Student: The target is a bacterial four helix bundle protein, with this sequence: MVGSYERLEVWERAHALALRIYAVTRNFPRAELYGLVSQLRRAAVGVPTNIAEGQSRASRKDYLRFCFIARGSLSELTYLLRLARDLGYVSVEDYTSAVEECDRVGRMLNGLMNYLGKSQVARV

The starting binder is a nanobody, numbered sequentially along its chain: EVQLQASGGGLVQAGGSLRLSCAASGSLYGIVSMAWYRQSPGKERELVAKSVGPFTYIADSVKGRFTISNDAAKNTVDLQMNSLKPEDTAVYYCNARILVTSSSGTTENDVWGQGTQVTVSS

A model of the two together, with the target as the first chain:
Amino acid sequence: MVGSYERLEVWERAHALALRIYAVTRNFPRAELYGLVSQLRRAAVGVPTNIAEGQSRASRKDYLRFCFIARGSLSELTYLLRLARDLGYVSVEDYTSAVEECDRVGRMLNGLMNYLGKSQVARV
Amino acid sequence: EVQLQASGGGLVQAGGSLRLSCAASGSLYGIVSMAWYRQSPGKERELVAKSVGPFTYIADSVKGRFTISNDAAKNTVDLQMNSLKPEDTAVYYCNARILVTSSSGTTENDVWGQGTQVTVSS
């Protein structure tokens, strides 16, 4: 119902965010290939992959747990983006746009998690 | 550019089945989802089923009767319609959502196939 439709949209935005991080990191210095580039891409990919993993689970409790993991990846990504900006690897414009999308995905993920949590609480 | 070709519509008696097929061709990069919508006379176009990455969605009005599947080798998405009712009569449209992503942002575009008529006689 409501939760199932919302999970589609949050996954779409998380996937787009992962694609954007690959574009953002494309021209980072080669010295960062196995450092910051790898860390940024891993954190970004962790968002849609954990949402998908949660959806494949039988229970809402497991689904919610994977959503928490996805939110953790999103938080890591947000920090790593700030670090990349402060090191001069990402323009202020690209940083601001990317963080706005992180915030959007975060709000959507929180909405899904609230839905999953309310359904559990409502059962008493 | 992405082009969508829908097929499989037609006339069927109530209780019957039809299978719609949507084939995507052209530049397939960036397709994030494929979906089936329908529009009955005097009504707004409504989402019937959607395939997004590892997820599928079926509208409540057709749940249990319709299923969506895809074939990555053929780049097709199919809508299997069983136990058809007169109220399922509509023009059915295939849709693809395309993401164009750069370091500065993501643009979402929808591509639509030409509609295919499904008519369910009582």

Tutor: Every structure and binding outcome here comes from prediction rather than measurement.

Student: Is the variant with alanine in place of Val52 and phenylalanine in place of Leu99 predicted to retain less affinity than the starting binder?

Tutor: No, it is predicted to hold far more, and becomes the baseline. In CDR2, the smaller Ala52 still meets the target's Leu8, Trp11 and Glu12. In CDR3, Phe99 keeps leucine's contact with target Ala16 and adds Glu12. The binder's Lys50 also gains a salt bridge to target Glu9. Less bulk at 52 may let the binder settle against the helix, though the mutations come together, so neither can claim the gain.

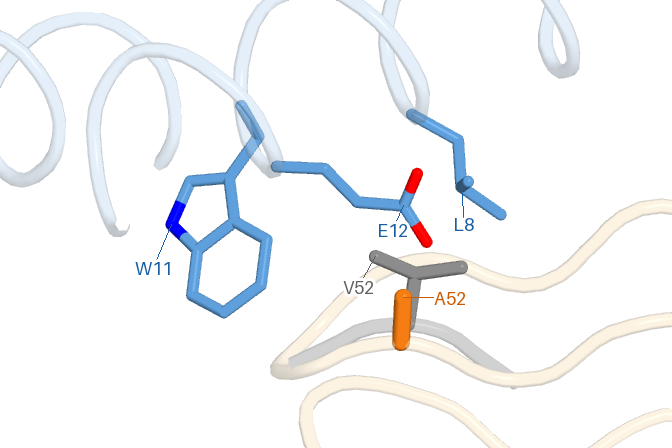
Alanine in place of Val52, with the old side chain gray, the new one orange and the target's Leu8, Trp11 and Glu12 blue. The close-ups each come from a single predicted structure, whose polar contacts are dashed; the discussion ignores those that don't recur across predictions.

Student: Is the version with leucine in place of Phe99 and valine in place of Thr101 a better binder than the baseline?

Tutor: No, they are predicted to be on par, so the baseline stays. Leu99 gives up target Glu12, Val101 adds target Arg20 to threonine's contact with Leu19, and the salt bridges to target Glu9 disappear. This hints that Ala52 matters more than Phe99, unless Val101 is compensating.

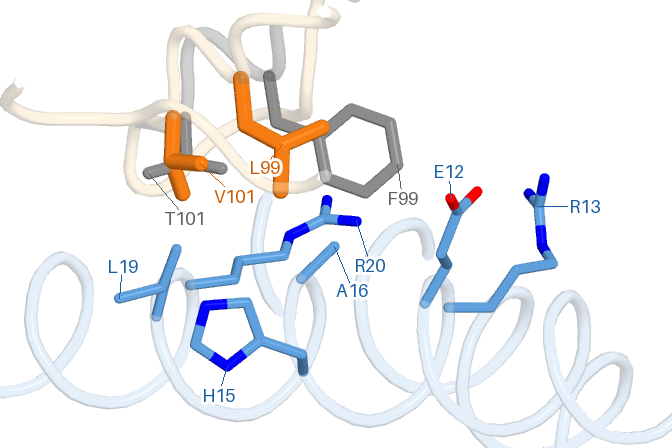
Leucine in place of Phe99 and valine in place of Thr101, near target Glu12, Ala16, Leu19 and Arg20.

Student: Should I expect leucine in place of Pro54 and proline in place of Phe55 to leave binding intact, or change it?

Tutor: Expect a change for the worse. At the tip of CDR2, Pro54 rests against the target's Trp11 and Ala52, while Phe55 spreads across its Arg7, Leu8, Trp11, Ile51, Ala52 and Gln55. Leu54 finds no lasting contact, and Pro55 reaches only Leu8 and Trp11. A largely nonpolar patch probably ends up less well covered.

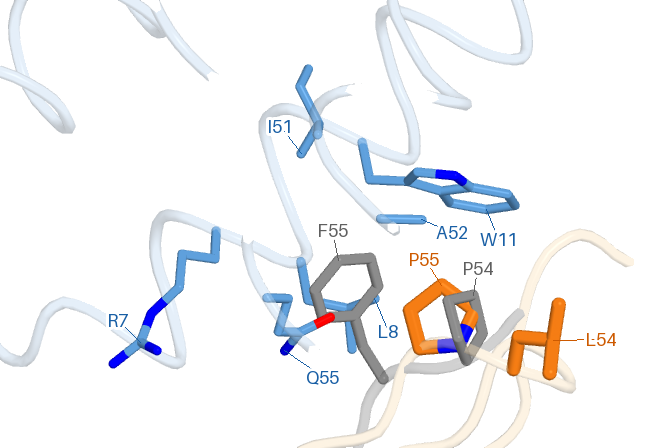
Leucine in place of Pro54 and proline in place of Phe55, near target Leu8, Trp11 and Gln55.

Student: Do phenylalanine in place of Lys50 and histidine in place of Phe55 make this a better binder?

Tutor: No, a far worse one by prediction, with no reliable placement on the target. In the baseline, Lys50 lies along target Leu8 and forms salt bridges with Glu9 and Glu12, which phenylalanine cannot do. Histidine is also smaller and more polar than the ring it replaces. Either loss could be responsible.

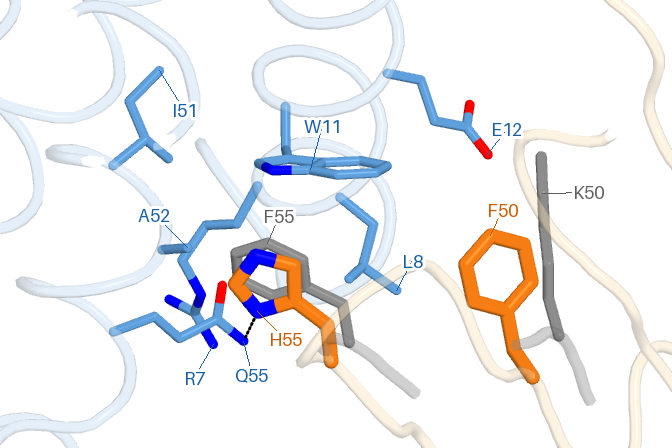
Phenylalanine in place of Lys50 and histidine in place of Phe55, with target Leu8, Trp11 and Glu12.

Student: Could phenylalanine in place of Leu28 give the binder a tighter hold?

Tutor: Yes, the modelled hold is tighter, and this becomes the baseline. Neither side chain at this CDR1 position stays in contact with the target, but the binder shifts. Its Val32 gains target Ala16, and its Lys50 trades the salt bridge with target Glu9 for a hydrogen bond to Tyr5. The benefit seems indirect, perhaps through the shape of the loop.

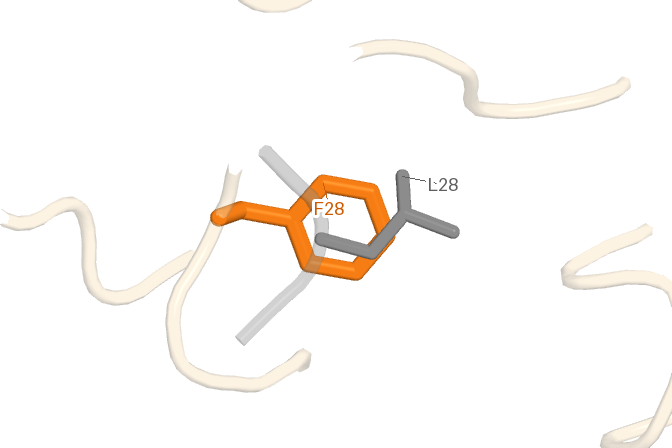
Phenylalanine in place of Leu28, with the old binder laid onto the new pose and no target residue near enough to draw.

Student: Does the variant with alanine in place of Val32 and leucine in place of Ser51 retain less affinity than the baseline?

Tutor: Yes, it is predicted to retain less. Val32 in CDR1 sits against target Glu12 and Ala16, whereas alanine only brushes Trp11. Position 51 in CDR2 stays off the target with either residue, yet the binder moves and its Ser33 loses packing against Glu12. Both the missing bulk at 32 and the added bulk at 51 may contribute.

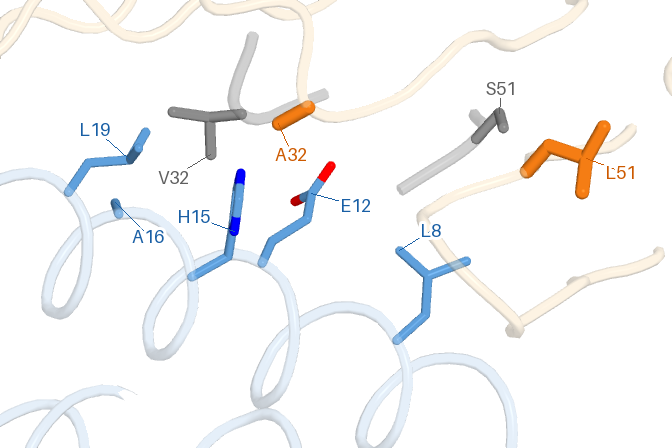
Alanine in place of Val32 and leucine in place of Ser51, near target Glu12, His15 and Ala16.

Student: Is the binder better with leucine in place of Lys50 and serine in place of Phe55?

Tutor: No, it is predicted to be far poorer, and its position on the target becomes uncertain. Leucine cannot reproduce lysine's salt bridge to target Glu12 or its hydrogen bond to Tyr5, and serine offers little surface for target Leu8 and Trp11. Again, the two effects cannot be separated.

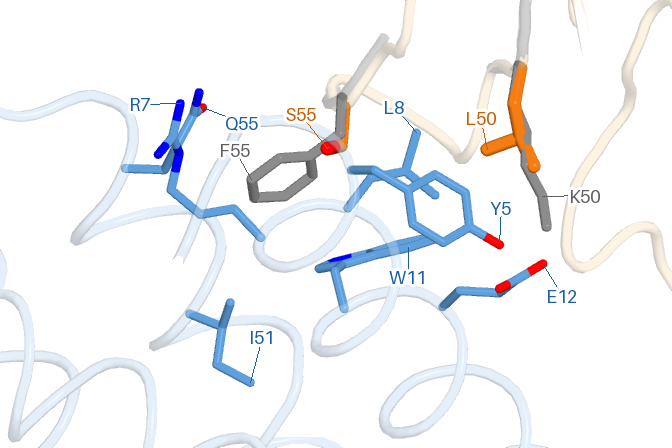
Leucine in place of Lys50 and serine in place of Phe55, laid onto the earlier pose beside target Tyr5, Leu8, Trp11 and Glu12.

Student: Should I expect phenylalanine in place of Tyr29 and valine in place of Ile98 to change binding?

Tutor: Yes, expect a change for the better, and both mutations enter the baseline. Tyr29 in CDR1 only grazes target Leu19 and Tyr22, while Phe29 nestles against Tyr22, Ala23 and Arg26. Without its hydroxyl, the ring may fit more easily against that stretch of helix. Position 98 in CDR3 has no stable contact before or after, although it could help indirectly.

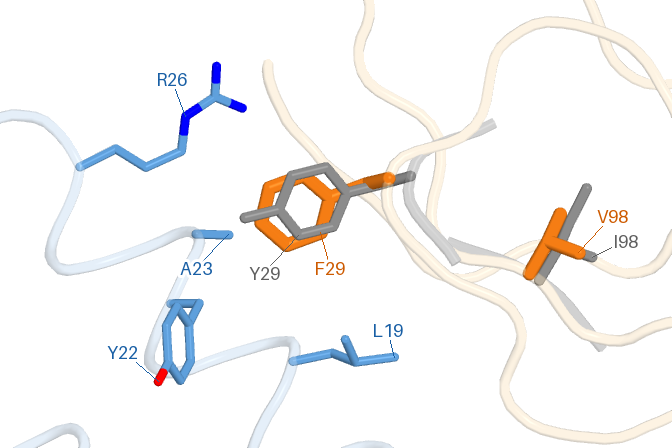
Phenylalanine in place of Tyr29 and valine in place of Ile98, with target Leu19, Tyr22, Ala23 and Arg26.

Student: Do serine in place of Gly53 and asparagine in place of Phe55 improve the binder?

Tutor: No, the prediction is much worse. Ser53, like glycine, just skims target Trp11. Asn55 keeps target Leu8 and hydrogen bonds to Gln55, but loses the target's Arg7, Trp11 and Ala52. That bond appears a poor exchange for broad aromatic contact, and serine may also strain the CDR2 turn.

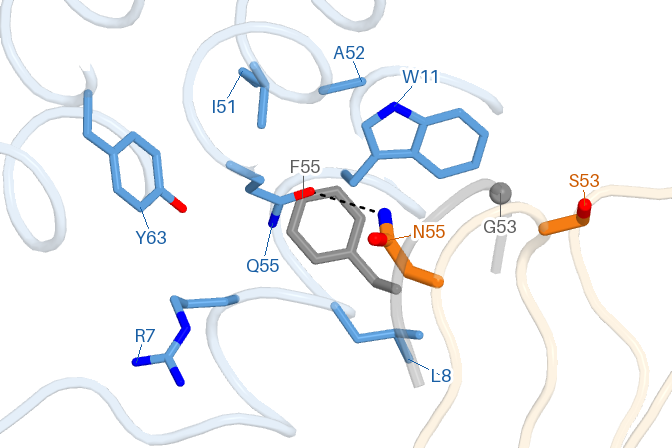
Serine in place of Gly53 and asparagine in place of Phe55, near target Leu8, Trp11 and Gln55.

Student: Could tyrosine in place of Gly30 and proline in place of Thr101 tighten the hold?

Tutor: No, the predicted hold is far looser. Tyr30 leans on target Leu19, which glycine hardly reaches, and Pro101 loses threonine's faint contact with target Arg26. Meanwhile, the binder's Phe29 comes away from target Tyr22, Ala23 and Arg26. The new contact may come at the cost of the CDR1 shape that positions that ring.

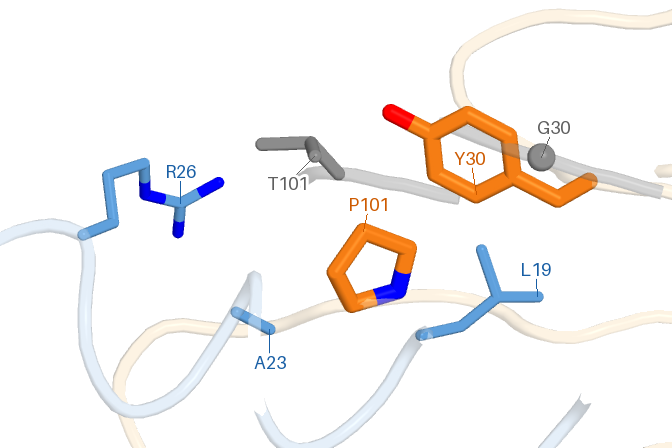
Tyrosine in place of Gly30 and proline in place of Thr101, near target Leu19, Ala23 and Arg26.

Student: Does the variant with leucine in place of Ile31 and tyrosine in place of Phe99 retain less affinity?

Tutor: No, it is predicted to retain about the same, and the baseline stands. Position 31 hydrogen bonds to target His15 through its backbone, which leucine preserves. Tyr99 covers target Ala16, Leu19 and Arg20 just as Phe99 now does, so its hydroxyl seems tolerated without adding much.

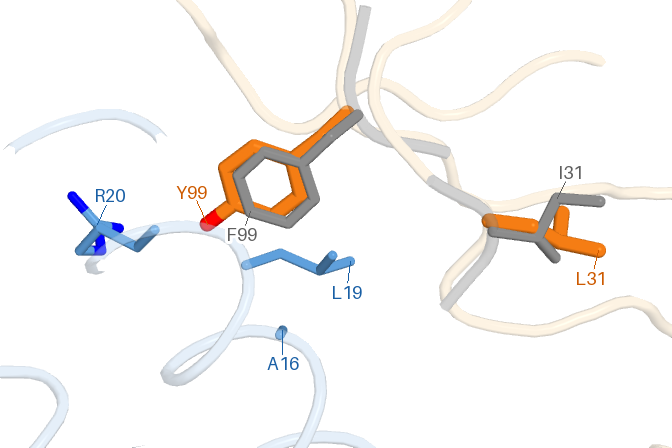
Leucine in place of Ile31 and tyrosine in place of Phe99, with target Ala16, Leu19 and Arg20.

Student: Is the version with isoleucine in place of Ser33 a better binder?

Tutor: No, the computed binding is far poorer. Ser33 in CDR1 hydrogen bonds to target Glu12. Isoleucine still touches Glu12 and adds target Leu8, but cannot make that bond. It probably crowds a charged group while depriving it of a polar partner.

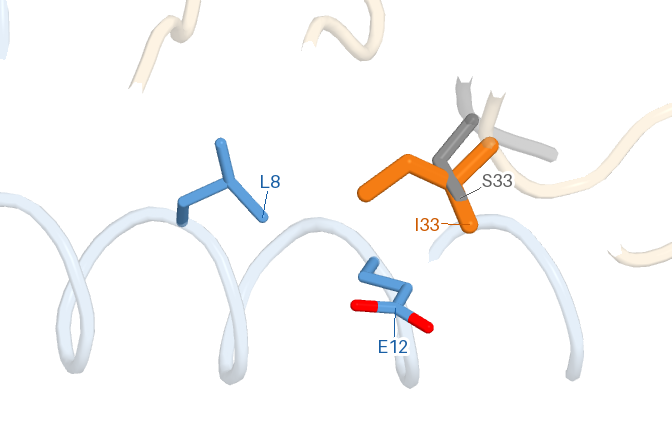
Isoleucine in place of Ser33, beside target Leu8 and Glu12.

Student: Should I expect tyrosine in place of Ser51 to leave binding intact, or change it?

Tutor: Expect a large change for the worse. Neither residue holds a contact with the target, but the binder repositions and its Phe29 loses target Tyr22, Ala23 and Arg26. New salt bridges from binder Arg97 to target Glu9 and Glu12 do not make up for the change. A large side chain here may disturb how the nanobody supports its loops.

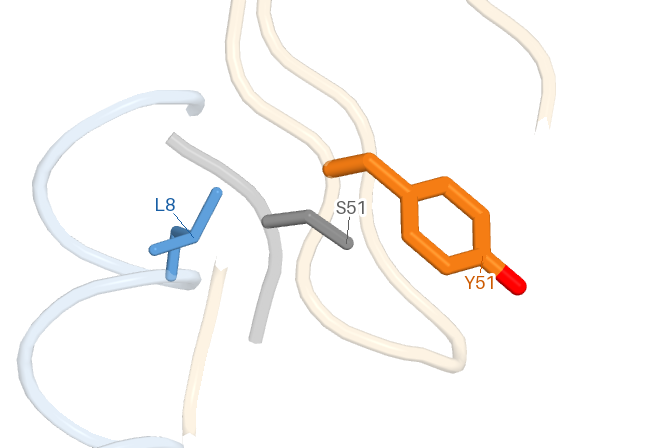
Tyrosine in place of Ser51, with target Leu8.

Student: Do serine in place of Gly53 and leucine in place of Phe55 make a better binder?

Tutor: No, a much worse one in the prediction. Leu55 keeps the target's Leu8, Trp11 and Gln55 but misses its Arg7 and Ala52, suggesting that hydrophobicity alone is not enough. However, Ser53, still at the edge of Trp11, is shared with the asparagine variant and could account for both declines.

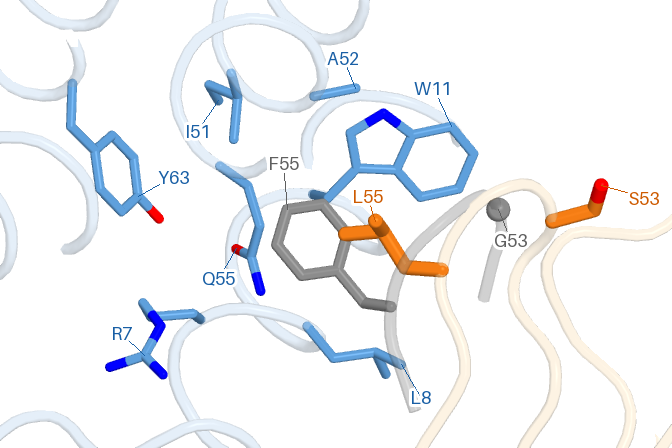
Serine in place of Gly53 and leucine in place of Phe55, near target Arg7, Leu8, Trp11 and Gln55.

Student: Could glutamate in place of Ser33 and tyrosine in place of Ala52 give a tighter hold?

Tutor: No, the modelled hold is far looser, with no trustworthy arrangement of the complex. Glutamate would put a negative charge where serine bonds to the negatively charged target Glu12. Tyrosine would need room where alanine fits against target Leu8 and Trp11. Repulsion, crowding or both are plausible.

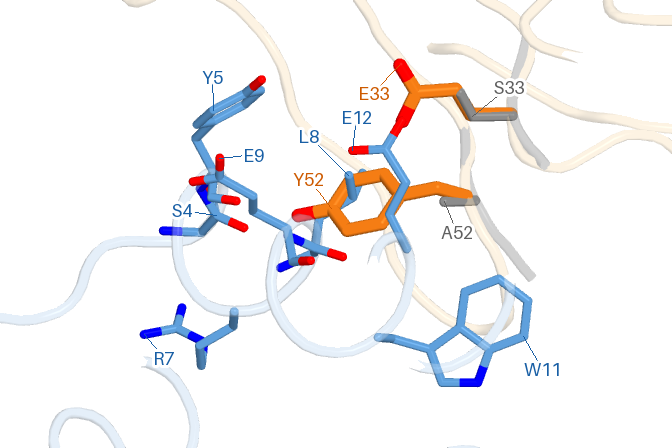
Glutamate in place of Ser33 and tyrosine in place of Ala52, laid onto the earlier pose beside target Leu8, Trp11 and Glu12.

Student: Does the variant with glutamine in place of Gly30 and leucine in place of Ser51 retain less affinity?

Tutor: Yes, far less, according to the prediction. Gln30 loses glycine's light touch on target Leu19, and Leu51, like serine, stays off the target. The binder shifts, and Phe29 again leaves its site. Other variants that enlarge 30 or 51 also fare badly, so both positions may need to stay small.

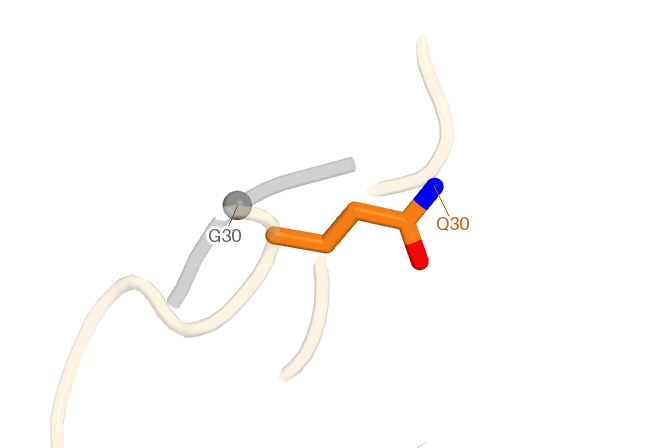
Glutamine in place of Gly30, with the old binder laid onto the new pose and no target residue near enough to draw.

Student: Is the binder better with serine in place of Val32 and tyrosine in place of Phe55?

Tutor: No, it is predicted to be far poorer. Ser32 exchanges valine's firm contact with target Glu12 and Ala16 for glancing ones, and the binder's Ile31 loses its backbone bond to target His15. Tyr55 hydrogen bonds to target Gln55 but gives up the target's Arg7 and Ala52. Both sites seem less snug, and neither mutation can be blamed alone.

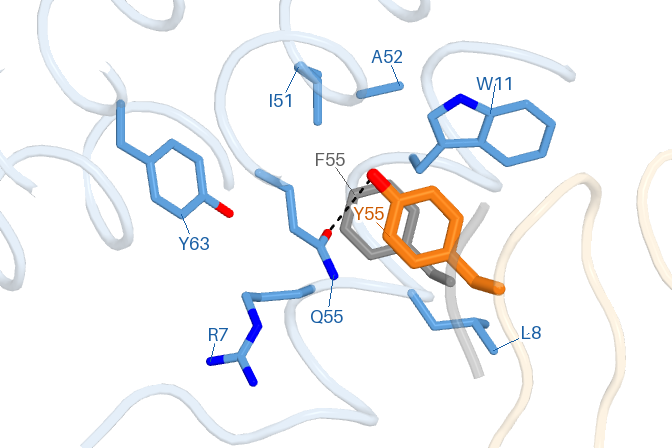
Serine in place of Val32 and tyrosine in place of Phe55, with target Arg7, Leu8, Trp11 and Gln55.

Student: Which design is best overall?

Tutor: The baseline carrying Phe28, Phe29, Ala52, Val98 and Phe99, which is predicted to bind far better than the start, with a confidently modelled interface. Its sequence is: EVQLQASGGGLVQAGGSLRLSCAASGSFFGIVSMAWYRQSPGKERELVAKSAGPFTYIADSVKGRFTISNDAAKNTVDLQMNSLKPEDTAVYYCNARVFVTSSSGTTENDVWGQGTQVTVSS

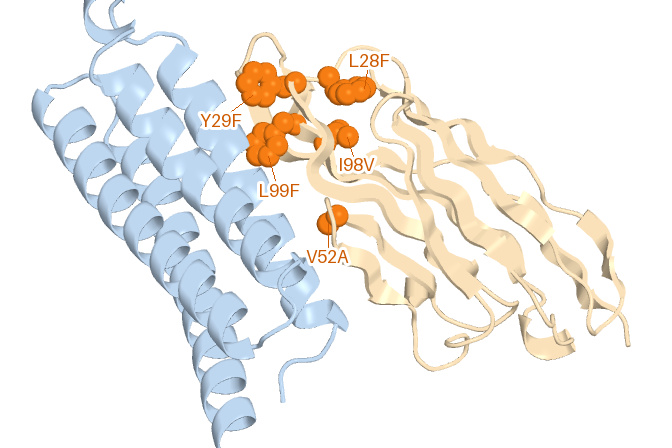
The whole final complex, with the target pale blue, the binder pale orange and the side chains that differ from the start as orange spheres.

Student: What does this target want from a binder?

Tutor: The predictions favor nonpolar coverage on either side of a polar center at target Glu12. On one side, the binder's Phe55, Pro54 and small Ala52 cover the patch around target Leu8 and Trp11. On the other, its Phe29 meets target Tyr22, Ala23 and Arg26, while Phe99 or Tyr99 covers Ala16, Leu19 and Arg20. Between them, Glu12 takes a hydrogen bond from binder Ser33 and a salt bridge from Lys50, with Val32 filling the space alongside. Phe28 seems to help indirectly.

The predictions most clearly disfavor isoleucine at binder position 33 and tyrosine at 51. On the weaker evidence of paired mutations, they also favor keeping Gly30, Val32, Lys50, Gly53 and Phe55, and avoiding negative charge at 33 or bulk at 52. Added contacts tend not to pay when they displace Phe29 or cost Glu12 a polar partner.